The target is an HIT domain-containing protein from Bacillota, and the binder is a 75-residue minibinder. Every structure and every outcome described here comes from computation; none has been measured in a laboratory.

Target sequence: MYVKELEENDLLLLKKRREKIRQFQEQGICFSCQNFITGEIFPDEGLIIYEDELVRCQFEKFPRVTGQTIIVSKQHYEDISEMPIELGTHILKISQEIIKLHKQILGAEKVYLCTICDGKRNHLHFQLFPRLKGDSIGYQNFAKPEGILVDYKTEADLYRDALNHIFNT

Starting binder sequence: GLRILNQFWHEIFGGWYEFYIALDDNDRFVIIDKDGNIIDSDMTKKQVKRWLESAEAKFEDGITLEDVFEIIDNV

Structure prediction before any mutation:
Amino acid sequence: MYVKELEENDLLLLKKRREKIRQFQEQGICFSCQNFITGEIFPDEGLIIYEDELVRCQFEKFPRVTGQTIIVSKQHYEDISEMPIELGTHILKISQEIIKLHKQILGAEKVYLCTICDGKRNHLHFQLFPRLKGDSIGYQNFAKPEGILVDYKTEADLYRDALNHIFNT
Amino acid sequence: GLRILNQFWHEIFGGWYEFYIALDDNDRFVIIDKDGNIIDSDMTKKQVKRWLESAEAKFEDGITLEDVFEIIDNV
């Protein structure tokens, strides 16, 4: 899998996603909660690598870095200050396994774990940013604009199989 | 040597960060941050224009994306 520069049609798709998110925010609707109901903002497209009753984990379709991964709580919390500690423990265990897979499958040297819930209304999420050999260190690793993730389905199957074996056996 | 062509801002996770479009000694485009760190390099005119579009770059008051594209085209 790799990140390709956006062509005109892909850029239009990203702009439509951004606009839909803005419209929900203007209406006072949590777009993450709405997406769990409708799938209209982040369609599956084979990007979901793990899901249970507490979380959904998926690759970002319009990533800043190869393998950028999003872990979203199914329950609505503003940020980590509001989440049950048991949910945080569960997310951390999943994150450990995804990080191992990023190292094994993508050859990542490091993986950054972030949670940045700093909009007007937030829904608890964590992000994983792989840093591959030769990539910039720190914030510079994800300072480039979004591209589009391509050729990911084979790798997504490997992640899905490994994670389901560990957590849904 | 980098020749600075224009300043812009790019939103990363809700924060606006300052960047510059520059030209290197081989007439290839480079993006640098305010501290001079290279963010992206070795770009053609087409590639740097796409970079700015993908970033939804903002410019100083009165400067449009089209104005910056003209600067890029005329180097």

In the modelled pose, the binder uses one face built from strands and a helix. On its first strand, His10 hydrogen-bonds to the target's Arg64 and packs against Pro145, while Ile12 lies on Arg64, Phe142 and Ala143. In the loop that follows, Phe13 sits among the target's Ile116, Phe129 and Phe142. Farther along, the binder's Asp40 forms a salt bridge with the target's Lys144. On the helix, Arg50 pairs with Glu8, and Trp51, Ser54 and Ala55 pack on Pro145. Just past them, Glu56 pairs with Arg18. The site is therefore mixed: a greasy pocket, a proline surface and several charges. Each candidate below changes the incumbent, the best design so far, at two positions.

## Candidate 1: H10Y/S54A

In our computational screen, H10Y/S54A is predicted to strengthen binding. On the first strand, His10 touches the target's Arg64 and Pro145. Tyr10 keeps both contacts and adds hydrogen bonds to the backbone of Ala143 and Lys144, probably because its ring is larger and still carries a polar group. On the helix, Ala54 keeps Ser54's packing on Pro145 and its backbone hydrogen bond to Arg18. The two changes arrive together, so neither can claim the gain alone. Both Tyr10 and Ala54 carry forward into the new incumbent.

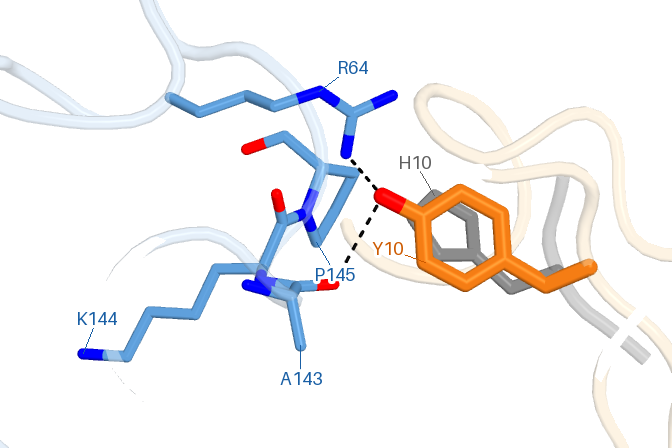
H10Y beside the target's Arg64, Ala143, Lys144 and Pro145, with the old side chain gray, the new one orange and the target blue. The close-ups each come from a single predicted structure, whose polar contacts are dashed; the text follows the consensus of the predictions, so the two can differ.

## Candidate 2: F13W/A54E

For F13W/A54E, the model expects binding to fall sharply. In the loop, Trp13 touches the same three target residues as Phe13: Ile116, Phe129 and Phe142. On the helix, Glu54 even gains a hydrogen bond to the backbone of Leu6, while the neighboring Glu53 loses its packing on Leu11. That small loss does not account for so large a drop, and the contacts do not say which change is responsible. The incumbent stays.

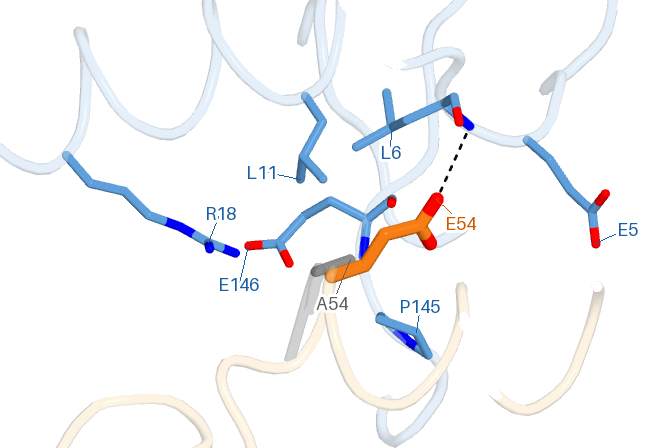
A54E near the target's Glu5, Leu6, Leu11, Arg18, Pro145 and Glu146.

## Candidate 3: N6Q/Y10F

Variant N6Q/Y10F is predicted to behave as a compromised binder. Position 6 has no steady target contact before or after its change. At position 10, Phe still packs on the target's Ala143, Lys144 and Pro145, but the hydrogen bonds to Arg64 and to the backbone of Ala143 and Lys144 are gone. Phe lacks Tyr's hydroxyl, which likely explains their loss. Asp40 also loses its salt bridge with Lys144, so the setback may have more than one source. Tyr10 remains in the incumbent.

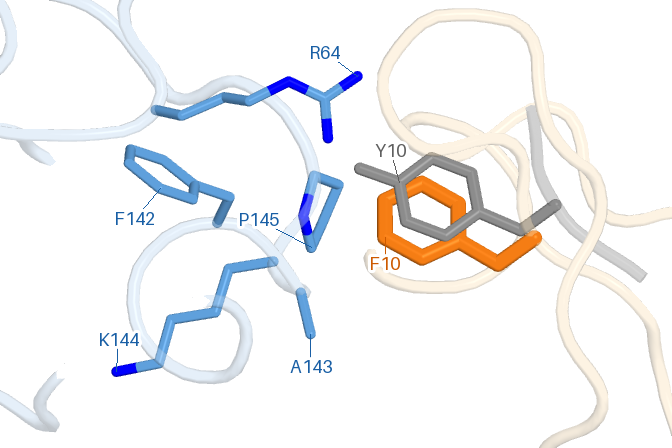
Y10F beside the target's Arg64, Phe142, Ala143, Lys144 and Pro145.

## Candidate 4: F13Y/A54V

In our computational screen, F13Y/A54V is predicted to strengthen binding. In the loop, Tyr13 keeps Phe13's contacts with the target's Ile116, Phe129 and Phe142, reaches Arg64 and Gln127 as well, and hydrogen-bonds to Gln68. On the helix, Val54 packs on Leu6, Pro145 and Glu146, where Ala54 touched only Pro145; its backbone hydrogen bond to Arg18 persists. A plausible reading is that both side chains add contact without giving any up, though their shares cannot be separated. Tyr13 and Val54 join the incumbent.

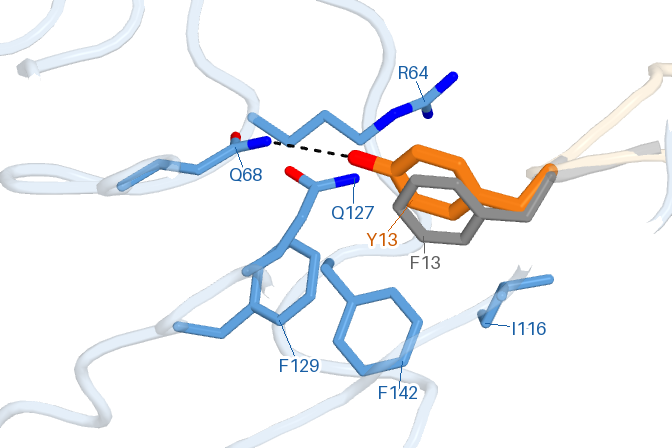
F13Y among the target's Arg64, Gln68, Ile116, Gln127, Phe129 and Phe142.

## Candidate 5: R50W/A55F

For R50W/A55F, the model expects binding to fall sharply. Both changes are on the helix. In the incumbent, Arg50 hydrogen-bonds to the backbone of the target's Leu6, forms a salt bridge with Glu8 and packs on Leu11; Ala55 makes only slight contact with Pro145. The changed binder has no reliable predicted pose, so its new contacts cannot be read. Trp has no positive charge to offer Glu8, which may contribute, but the bulkier Phe55 is an equally open suspect. Neither change is kept.

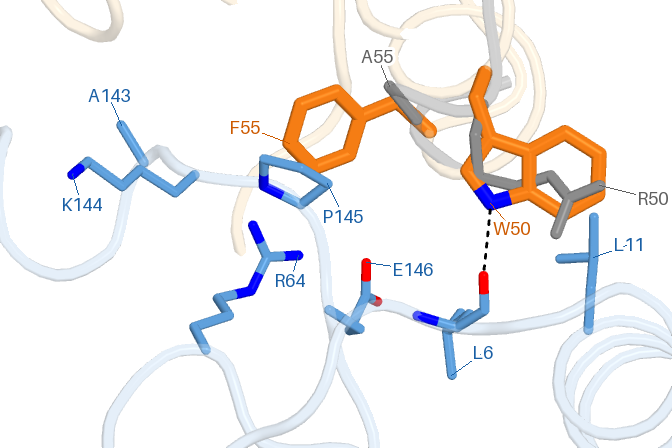
R50W/A55F near the target's Leu6, Leu11, Arg64, Ala143, Lys144, Pro145 and Glu146.

## Candidate 6: I12K/E53Q

Variant I12K/E53Q is predicted to behave as a badly compromised binder. On the first strand, Ile12 packs on the target's Ala143. Lys12 instead lies against Arg64, with Arg18 also close, and repulsion between like charges is a likely cost. On the helix, Gln53 has a weaker hold on Leu11 than Glu53 did. Tyr10 and Tyr13 each lose a hydrogen bond too, so the damage extends beyond the changed positions. The incumbent is unchanged.

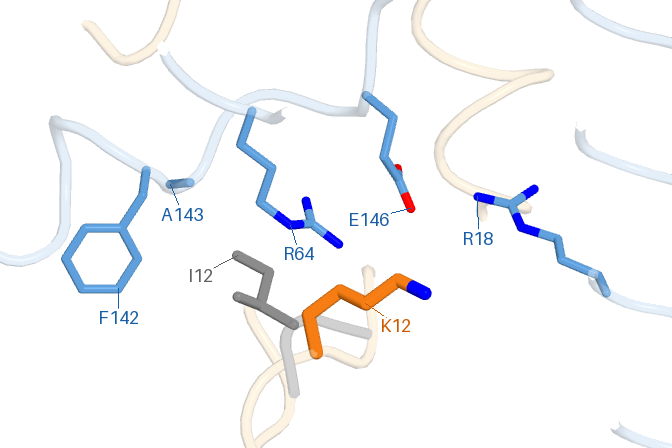
I12K near the target's Arg18, Arg64, Phe142, Ala143 and Glu146.

## Candidate 7: Y13K/I39N

In our computational screen, Y13K/I39N is predicted to weaken binding severely. Of Tyr13's many target contacts, Lys13 keeps only the packing on Ile116. On the fourth strand, Ile39 packs on Tyr139, Gln140 and Ala143, whereas Asn39 has only marginal contact there. Both positions seem to exchange a good fit for a polar or charged side chain that fills the space poorly. The design goes back to Tyr13 and Ile39.

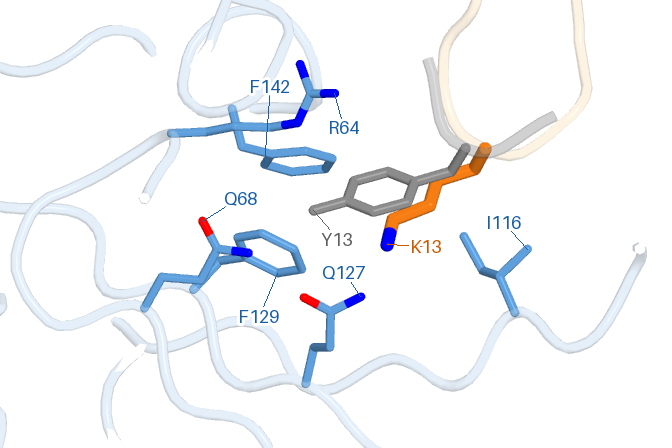
Y13K among the target's Arg64, Gln68, Ile116, Gln127, Phe129 and Phe142.

## Candidate 8: I39W/E56Q

For I39W/E56Q, the model expects binding to fall. Trp39 keeps all of Ile39's target contacts and adds Lys144, so the local picture looks favorable. Gln56 still packs on the target's Arg18 but, being uncharged, cannot keep the salt bridge, a likely part of the cost. Elsewhere, Tyr13 exchanges its hydrogen bond to Gln68 for one to the backbone of Phe142, and Tyr10 loses its bond to the backbone of Lys144. Extra contact at one position does not guarantee a better whole. The incumbent holds its place.

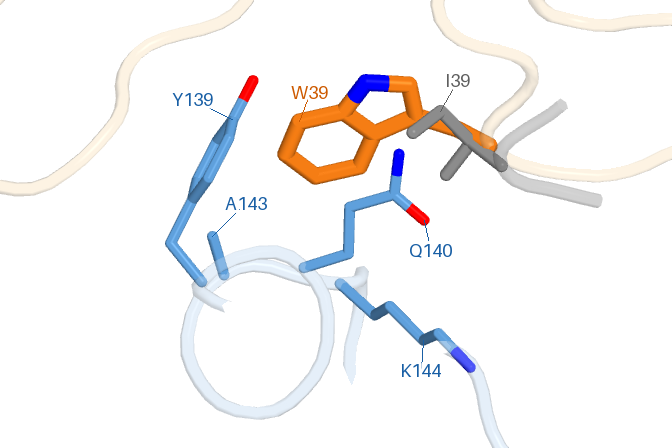
I39W beside the target's Tyr139, Gln140, Ala143 and Lys144.

## Candidate 9: D40S/A55P

Variant D40S/A55P is predicted to behave as a badly compromised binder. On the fourth strand, Asp40 packs on the target's Lys144 and forms a salt bridge with it; on the helix, Ala55 has only a light touch on Pro145. No trustworthy pose emerges for the changed binder. Ser40 has no charge with which to pair with Lys144, a plausible factor, but Pro55 may matter as well. Both changes are dropped.

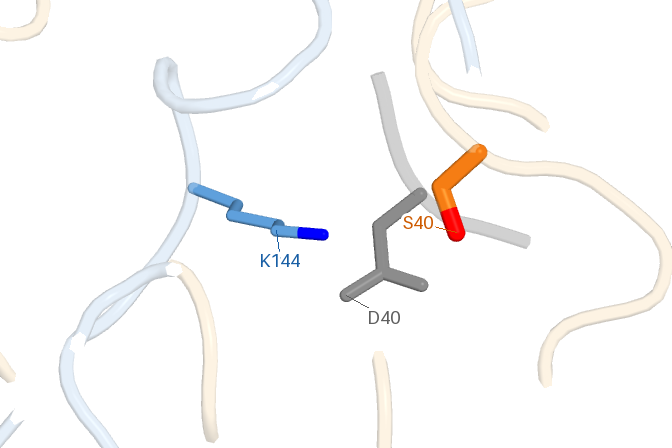
D40S beside the target's Lys144.

## Candidate 10: E53I/E56N

In our computational screen, E53I/E56N is predicted to weaken binding severely. Glu56 forms a salt bridge with the target's Arg18; Asn56 has no steady target contact, as might follow from losing the charge. Ile53 is greasy, yet it meets Leu11 less well than Glu53 does, and Arg50 loses its packing on Leu11 too. The incumbent keeps both glutamates.

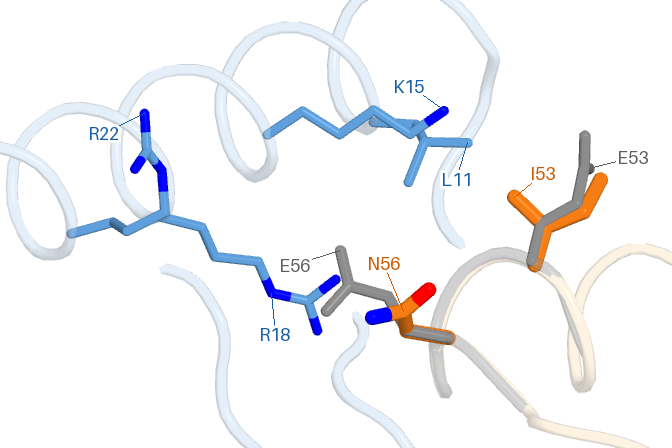
E53I/E56N near the target's Leu11, Lys15, Arg18 and Arg22.

## Candidate 11: I38R/D40A

For I38R/D40A, the model expects binding to fall sharply. Position 38, in a loop, only grazes the target's Gln140 with either side chain. Ala40, small and uncharged, loses both the packing on Lys144 and the salt bridge. That makes the lost charge pair the likelier cause, though the pairing of changes leaves some doubt. Asp40 stays.

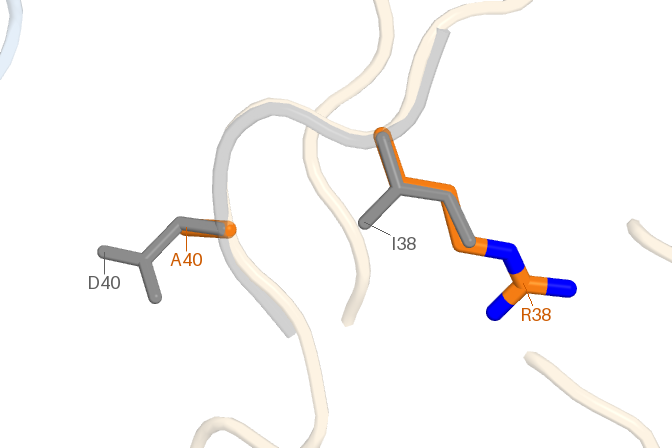
I38R/D40A, with the old binder laid onto the new pose and no target residue close enough to be drawn.

## Candidate 12: I12T/D33E

Variant I12T/D33E is predicted to behave as a badly compromised binder. Thr12 gives up Ile12's packing on the target's Ala143 and only brushes Arg64, plausibly because it is smaller and more polar. On the third strand, Glu33 keeps Asp33's hydrogen bond to Tyr139 and adds packing. Tyr13 also loses its contact with Gln127. The contacts cast more suspicion on position 12 but do not settle the matter. The incumbent stands.

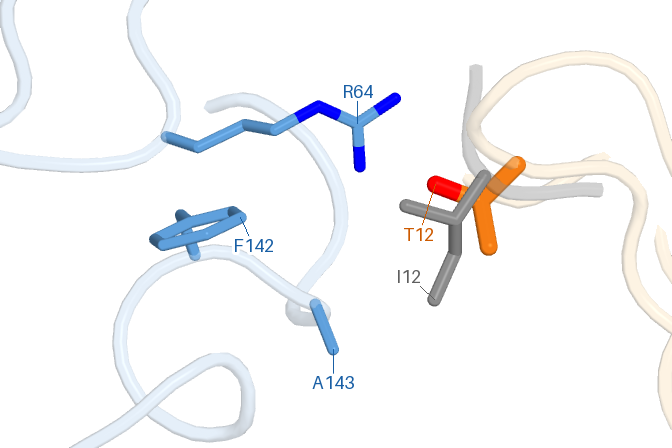
I12T near the target's Arg64, Phe142 and Ala143.

## Candidate 13: Y10W/D40L

In our computational screen, Y10W/D40L is predicted to weaken binding severely. The incumbent's Tyr10 hydrogen-bonds to the target's Arg64 and to the backbone of Ala143 and Lys144, while Asp40 pairs with Lys144. The changed binder's pose is too uncertain to show what replaces these contacts. Leu40 cannot form a salt bridge, which may be part of the problem; the effect of Trp10 remains unresolved. Tyr10 and Asp40 are retained.

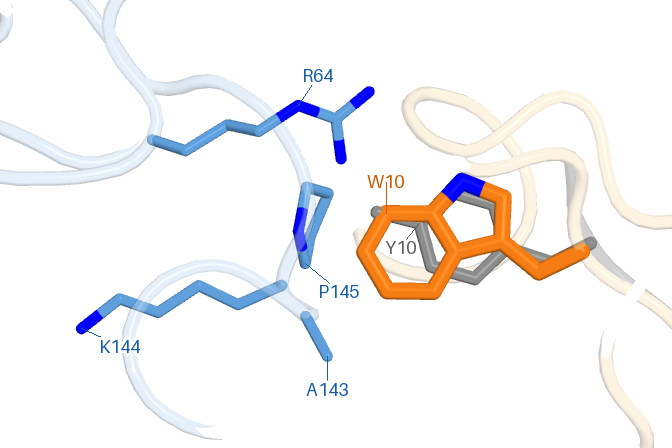
Y10W beside the target's Arg64, Ala143, Lys144 and Pro145.

## Candidate 14: Y10R/Y13F

For Y10R/Y13F, the model expects binding to fall sharply. Arg10 gains a salt bridge with the target's Glu146 and keeps a hydrogen bond to the backbone of Ala143, but its positive charge lies close to Arg64, a probable penalty. Phe13 retains the greasy contacts with Ile116, Phe129 and Phe142 while losing those with Arg64, Gln68 and Gln127. Both tyrosines remain in the incumbent.

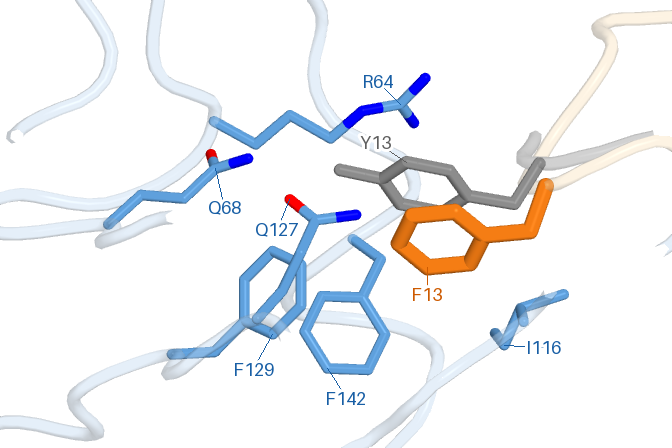
Y13F among the target's Arg64, Gln68, Ile116, Gln127, Phe129 and Phe142.

## Candidate 15: R50W/E56K

Variant R50W/E56K is predicted to behave as a badly compromised binder. Trp50 packs on the target's Leu6, Glu7, Glu8 and Leu11 and keeps a hydrogen bond to the backbone of Leu6, but the salt bridge with Glu8 is gone. Lys56 places a positive charge near Arg18, where Glu56 had an opposite one. The broader packing evidently does not make up for what is likely an electrostatic loss. The incumbent is left as it was.

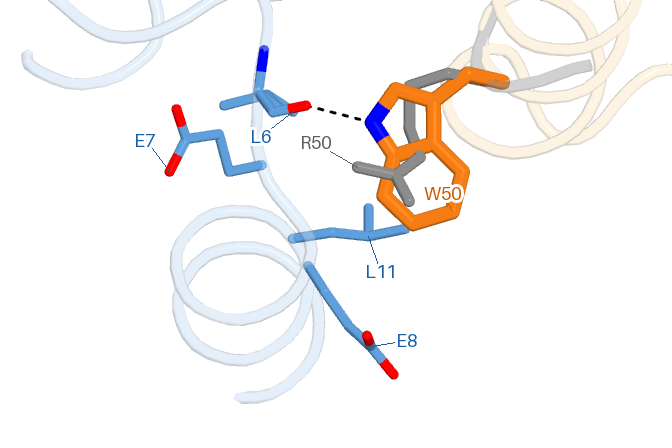
R50W near the target's Leu6, Glu7, Glu8 and Leu11.

## The final design

The best design overall is the incumbent from candidate 4, which carries H10Y, F13Y and S54V relative to the start. It is predicted to bind far better than the starting design, with a confident modelled interface.

Final binder sequence: GLRILNQFWYEIYGGWYEFYIALDDNDRFVIIDKDGNIIDSDMTKKQVKRWLEVAEAKFEDGITLEDVFEIIDNV

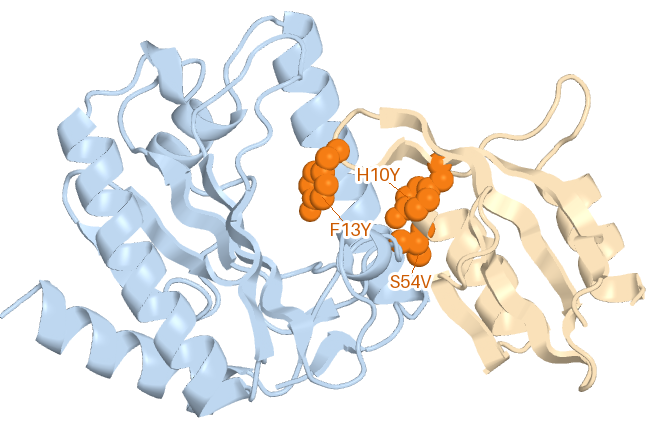
The whole final complex, with the target pale blue, the binder pale orange and the side chains that differ from the start shown as orange spheres.

## What this target wants from a binder

The predictions favor aromatic side chains with a polar group at binder positions 10 and 13. Tyr10 serves Arg64, Pro145 and the nearby backbone; Tyr13 fills the pocket around Ile116, Phe129 and Phe142 while reaching Gln68. Phe, Trp and a charged residue each appear in losing candidates at both positions.

They also favor matched charges: Asp40 for Lys144, Arg50 for Glu8 and Glu56 for Arg18. Every replacement tried at these positions falls in a losing candidate. Greasy side chains suit positions 12 and 39, where Ile meets Ala143, and a compact one suits position 54, where Val covers Pro145 and Leu6.

What to avoid is positive charge near Arg18 and Arg64, and trading a salt bridge for bulk alone. Because every candidate combines two changes, these are well-supported leanings rather than isolated effects, and the contribution of each position would need single changes to confirm.